# Nanobody mutations against a Flavobacteriaceae nucleotidyltransferase domain-containing protein

Target sequence: MTNKTLNRIINYIKIVADPESIILFGSFAKGNNNLHSDIDLLLIMEDVYFKNILVNQISHFISELSLRSDVLIHSKKEIEIANKDSFSFLGSIIKEGKIIYTKLR

Starting nanobody, numbered sequentially rather than by an antibody scheme: EVQLVESGGGLVQAGGSLRLFCAASGFTVSRYFIAWLRQAPGKRREWVALITPGGVPIYADSVKDRFTISRDNAKNTVSLQMNSLKPEDTAIYFCARGSEGGTLLWGQGTQVTVSS

In silico complex, binder last:
Amino acid sequence: MTNKTLNRIINYIKIVADPESIILFGSFAKGNNNLHSDIDLLLIMEDVYFKNILVNQISHFISELSLRSDVLIHSKKEIEIANKDSFSFLGSIIKEGKIIYTKLR
Amino acid sequence: EVQLVESGGGLVQAGGSLRLFCAASGFTVSRYFIAWLRQAPGKRREWVALITPGGVPIYADSVKDRFTISRDNAKNTVSLQMNSLKPEDTAIYFCARGSEGGTLLWGQGTQVTVSS
């Protein structure tokens, strides 16, 4: 996956979900030992509405780019709680994932 | 006070068109996810269309290409243009806004009846 393709995905997510931030995680974020077509994204939103609709819309867009994805959406409150437990699945994403977008304020 | 008021419902023959309006007060529609949902007799409420704060419309498969959601920021309204109506579209249609904690705030609904 190219940086241009990643930027297209980020820009699409910004207009669809208006997230506070986006974290890239999974094998792609951890290193380059394996090449994967999957892109794993955590969207952080102030409040989460229409989660399934947004996940489906974003996942469909990514599939049209011939990529597979795992798209997660969580609220800022959920992230604050998970940040205190790095052994949980969500906590590990926050600790080991890469922030690829943060809304400017 | 935050309020959503739906209008424009009515009786229409199959193949016909209707335009629904959702008038918002107490908040700015462009800052929120605004959705149309519907509830047919004896069925659960289902989403129909969604417009994001960024202005991106998203539709349920059953209404794609027939319905158009739009937003008028000057009038603080969201509308749903419904074309090629089918008897299966008969329902009470609700306008909803996202709220704190991921819940929805609803209007009172407007009845749409499509006769064969």

All structures and outcomes here were predicted by computer, without experimental checks.

## Phe33→Met

The binder's Phe33, in CDR1, lay against target Ala17, Met45, Tyr49, Phe50 and Leu54. The mutant was predicted to bind neither more strongly nor more weakly, and the starting design was kept. Methionine reached only Phe50 and Leu54, but new contacts elsewhere, including a hydrogen bond from binder Thr52 to the backbone of target Val16, may have compensated.

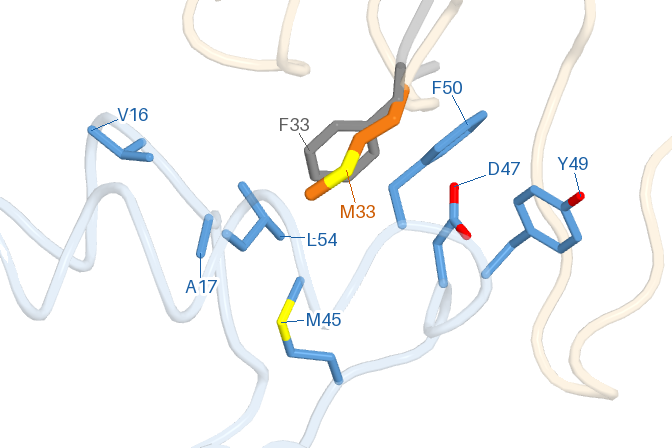
Phe33→Met near target Met45, Phe50 and Leu54, with the old side chain gray, the new one orange and target residues blue. Throughout, dashed lines are the polar contacts of just the one model drawn; the text goes by what most predictions agree on, which may be fewer bonds.

## Phe33→Tyr + Gly102→Val

Binder Phe33 covered that largely hydrophobic patch, while Gly102 in CDR3 grazed target Val48 and Tyr49. Predicted association was strongly disfavored relative to the starting design. No reliable binding arrangement emerged. Burying a hydroxyl or stiffening the loop could each have been responsible.

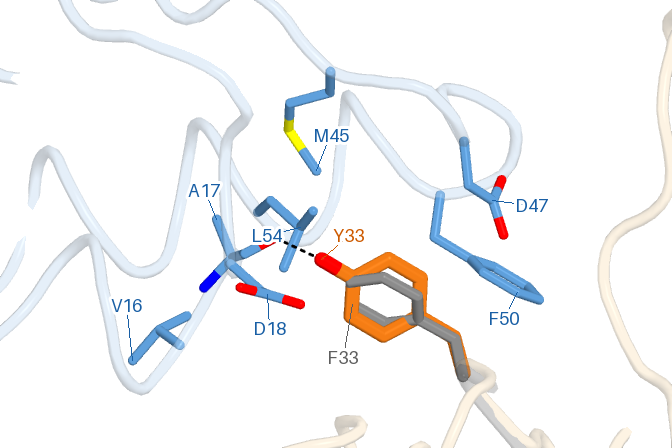
Phe33→Tyr near target Ala17, Met45 and Phe50.

## Val56→Ile

In CDR2, binder Val56 rested on target Ile15 and Val16. Modeled recognition of the target was poorer in the mutant. Its placement was uncertain, so contacts could not explain the cost of so conservative a mutation.

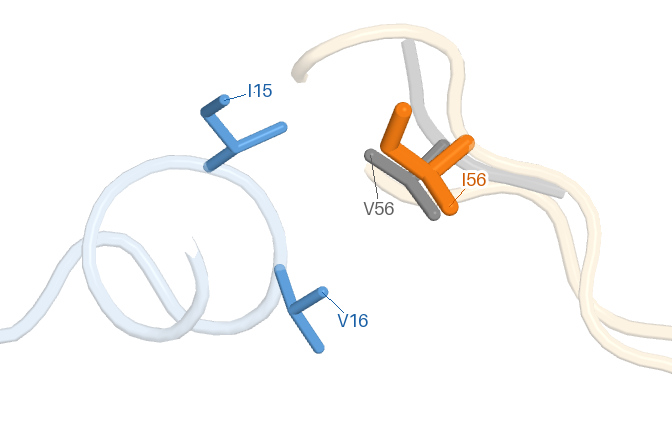
Val56→Ile beside target Ile15 and Val16.

## Gly98→Asp

Binder Gly98, in CDR3, only brushed target Tyr49. Modeling suggested that the mutant lost much of its affinity, and it could not be positioned reliably. The added carboxylate may have been repelled by nearby target Asp47.

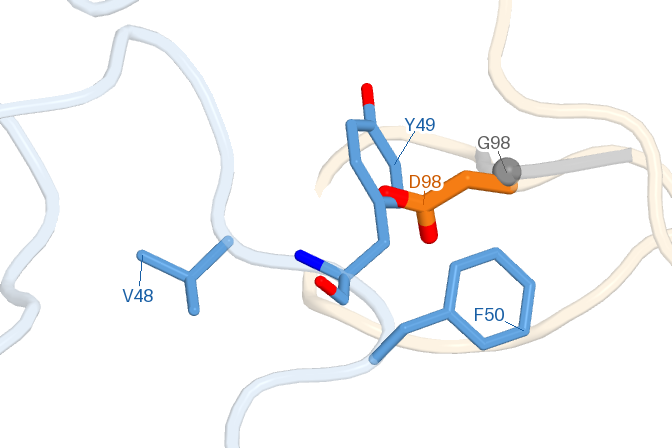
Gly98→Asp, overlaid on the earlier design's pose, near target Val48, Tyr49 and Phe50.

## Ser99→Thr

Binder Ser99 lightly touched target Asp47 and Tyr49. The mutant was predicted to be a weaker binder than the starting design. Threonine still skimmed Tyr49, but hydrogen bonds from binder Thr52 to target Ile15 and from binder Gly101 to target Asp47 disappeared. The branched side chain may have shifted the loop.

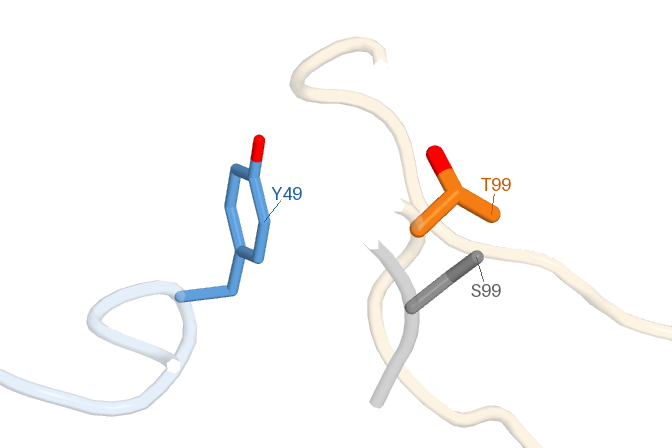
Ser99→Thr beside target Tyr49.

## Gly54→Arg + Gly98→Ser

These binder glycines made only glancing contact, Gly54 with target Ile15 and Gly98 with target Tyr49. Predicted association was favored, and the mutant became the best design so far.

Arg54 lay along Ile15 and formed a salt bridge with target Asp18. Ser98 met Tyr49 and hydrogen-bonded to target Asp47. Both thus supplied a partner for an acidic residue, which plausibly outweighed the contacts lost by binder Thr52, although their contributions could not be separated.

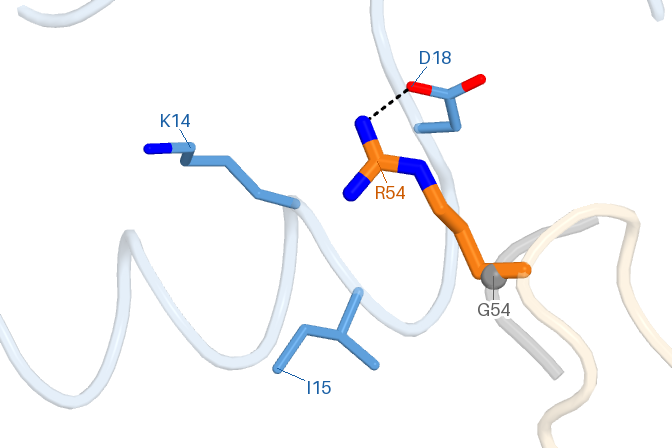
Gly54→Arg near target Lys14, Ile15 and Asp18.

## Phe33→Met, with Arg54 and Ser98 present

Binder Phe33 now touched target Met45, Asp47, Phe50 and Leu54. Modeled recognition was poorer than for the best design so far. Methionine again reached only Phe50 and Leu54, and binder Ser98 lost contact with target Tyr49. The ring's broader coverage apparently mattered more here, suggesting that a mutation's cost depends on its surroundings.

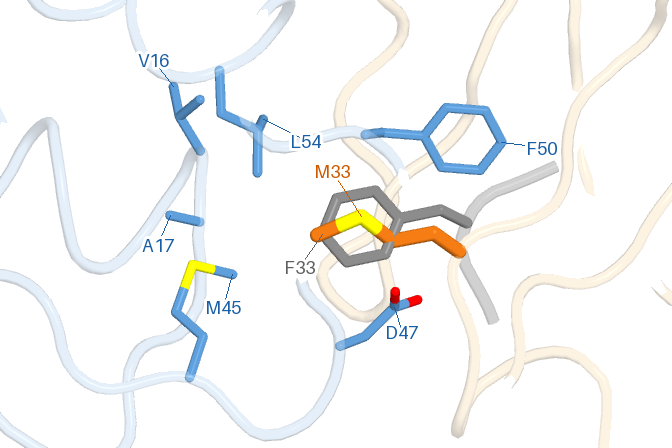
Phe33→Met near target Met45, Asp47, Phe50 and Leu54.

## Arg54→Ser + Ser98→Ile

Binder Arg54 paired with target Asp18, and binder Ser98 with target Asp47. Modeling suggested a large loss of affinity, with no dependable bound structure. Serine cannot form a salt bridge and isoleucine's side chain cannot hydrogen-bond, so either mutation could have contributed.

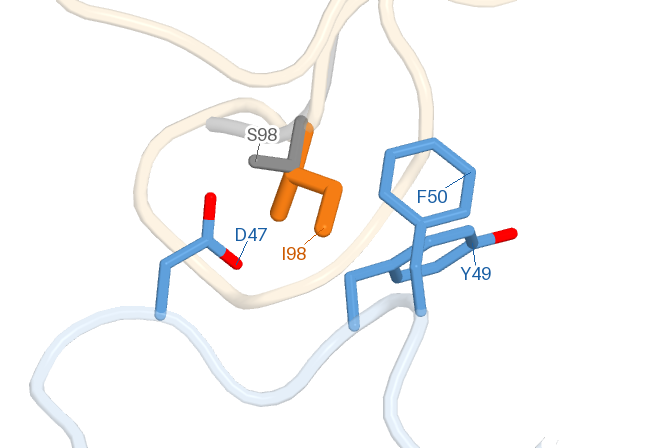
Ser98→Ile, overlaid on the earlier design's pose, near target Asp47, Tyr49 and Phe50.

## Phe33→Arg + Leu104→Val

Binder Phe33 and Leu104 both contacted target Phe50, and Leu104 also met target Tyr49. The mutant was predicted to be a far weaker binder than the best design so far. Its position was unresolved, but placing a charge against nonpolar surface and shortening the leucine were both plausible causes.

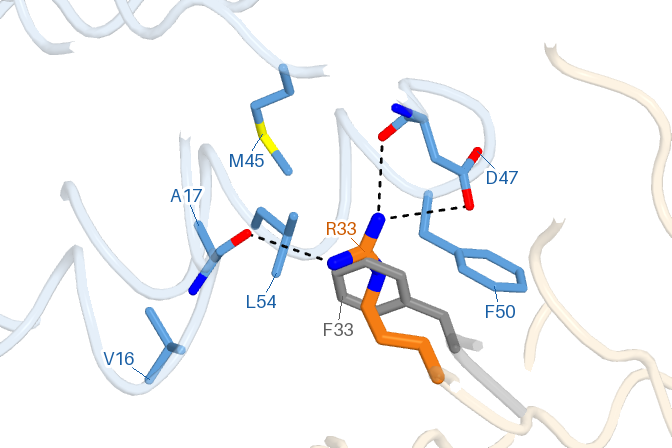
Phe33→Arg near target Met45, Asp47, Phe50 and Leu54.

## Ile58→Thr

In CDR2, binder Ile58 leaned against target Ile53 and Gln57. Predicted association was strongly disfavored, and no convincing complex formed in the model. Threonine is also branched but smaller and more polar, so this site probably depended on hydrophobic contact.

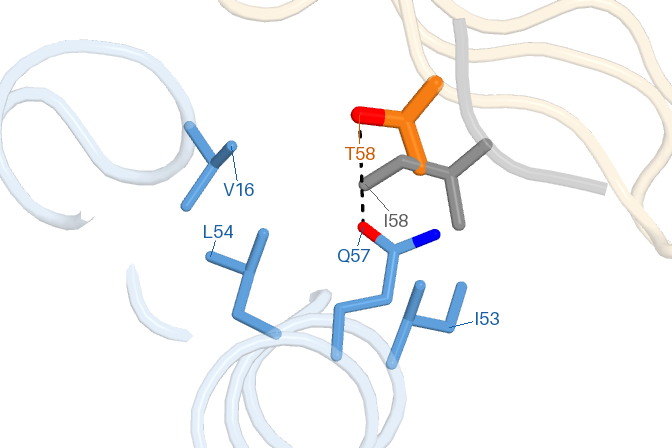
Ile58→Thr near target Ile53, Leu54 and Gln57.

## Phe33→His + Gly102→Ile

Binder Phe33 spanned target Met45, Asp47, Phe50 and Leu54, while binder Gly102 grazed target Tyr49. Modeled recognition was much poorer. Histidine kept Phe50 and Leu54, added Ala17 and hydrogen-bonded to the backbone of target Val16, but lost Met45 and Asp47. Ile102 still only skimmed Tyr49. A polar ring in a greasy site or a constrained CDR3 may have outweighed the new bond.

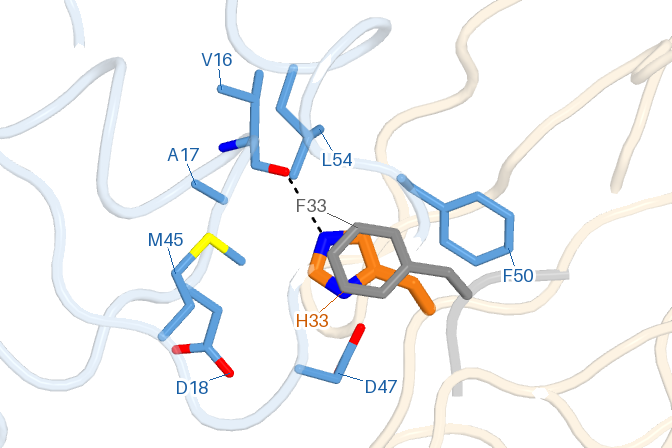
Phe33→His near target Val16, Ala17, Phe50 and Leu54.

## Leu50→Phe + Gly102→Asn

Binder Leu50 sat against target Phe50 and Ile53, and binder Gly102 was at the edge of target Tyr49. Modeling suggested that affinity fell sharply, and the binder's placement was unreliable. The larger ring may have crowded the interface, although the mutations were not tested separately.

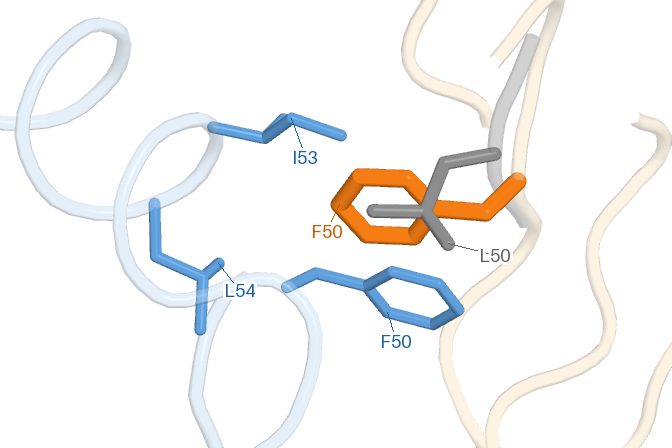
Leu50→Phe near target Phe50, Ile53 and Leu54.

## Pro53→Arg + Gly102→Asn

Binder Pro53 had no persistent target contact, and Gly102 only brushed target Tyr49. The mutant was predicted to be the stronger binder and became the best design so far.

Arg53 took over the salt bridge to target Asp18 from binder Arg54 and hydrogen-bonded to that aspartate's backbone, despite approaching the positive charge of target Lys103. Asn102 settled against Tyr49. Either mutation could have helped, and asparagine's tolerance here pointed to Leu50→Phe as the likelier problem in the preceding mutant.

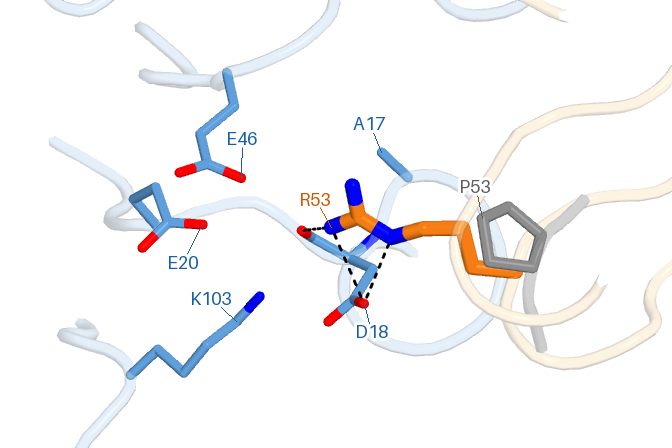
Pro53→Arg near target Asp18, Glu20 and Lys103.

## Ile58→Trp + Asn102→Ile

Binder Ile58 contacted target Ile53 and Gln57, while binder Asn102 lay against target Tyr49. Predicted association was strongly disfavored relative to the best design so far, with no trustworthy binding geometry. Tryptophan may have been too bulky, or the branched isoleucine may have strained CDR3.

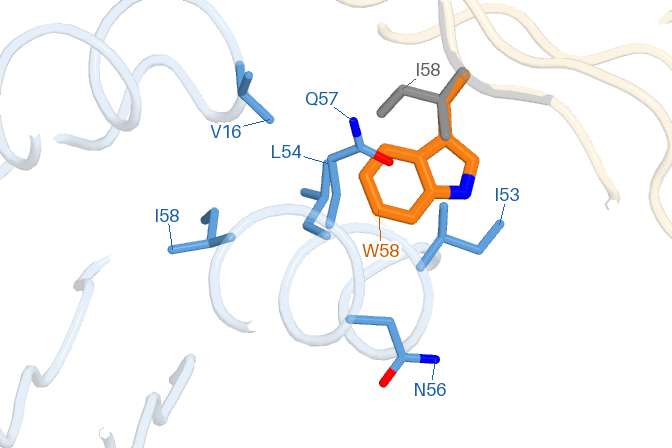
Ile58→Trp, overlaid on the earlier design's pose, near target Ile53, Leu54 and Gln57.

## Ala35→Val + Thr103→Gln

Binder Ala35 touched target Phe50, and binder Thr103 grazed target Tyr49. Modeled recognition was poorer in the mutant. Both larger side chains kept the same partners, so the contacts did not explain the decline.

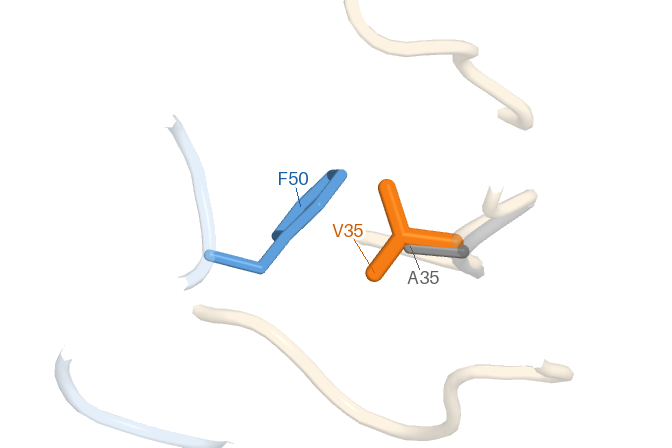
Ala35→Val beside target Phe50.

## Val56→Phe

Binder Val56 now rested only on target Ile15. Modeling suggested that the mutant gained affinity, making it the best design so far.

The ring spread across target Tyr12, Ile15, Val16 and Gln57, and binder Arg54 regained its salt bridge with target Asp18. Since isoleucine had fared worse than valine in the starting design, the benefit probably came from the ring's reach and flat shape rather than hydrophobicity alone.

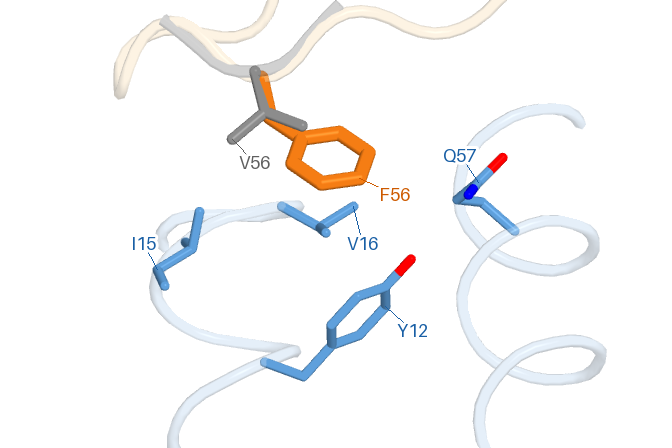
Val56→Phe near target Tyr12, Ile15, Val16 and Gln57.

## The final design

The best design overall carried Pro53→Arg + Gly54→Arg + Val56→Phe + Gly98→Ser + Gly102→Asn. It was predicted to bind far better than the starting nanobody, with a confidently modeled interface.

Final sequence: EVQLVESGGGLVQAGGSLRLFCAASGFTVSRYFIAWLRQAPGKRREWVALITRRGFPIYADSVKDRFTISRDNAKNTVSLQMNSLKPEDTAIYFCARSSEGNTLLWGQGTQVTVSS

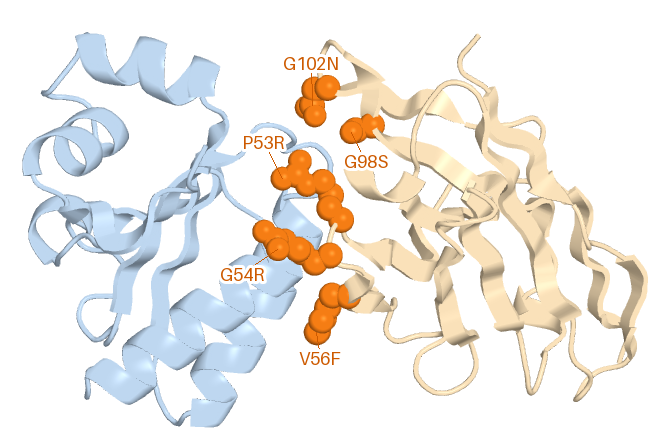
The final complex, with the target pale blue, the binder pale orange and side chains that differ from the start as orange spheres.

## What this target wants from a binder

The predictions favored hydrophobic coverage of target Phe50, Ile53 and Leu54, supplied by binder Phe33, Ala35, Trp47, Leu50, Ile58 and Leu104. They also favored an aromatic ring at binder position 56, reaching target Tyr12, Ile15 and Val16.

Around this core, the preferred designs matched the target's acidic loops: binder Arg53 and Arg54 paired with target Asp18, and the small hydroxyl side chain of binder Ser98 with target Asp47. Binder Thr52 hydrogen-bonded to the backbone of target Ile15, and binder Asn102 was accommodated. The arginines, Ser98 and Asn102 arrived in paired mutations, so their individual value remained uncertain.

Single mutations argued against aspartate at binder position 98, threonine at 58 or 99, isoleucine at 56 and, in the improved background, methionine at 33. With less certainty, paired mutations disfavored polar or charged replacements for Phe33, extra bulk at 35, 50 or 58, a shorter side chain at 104, and valine or isoleucine at 102.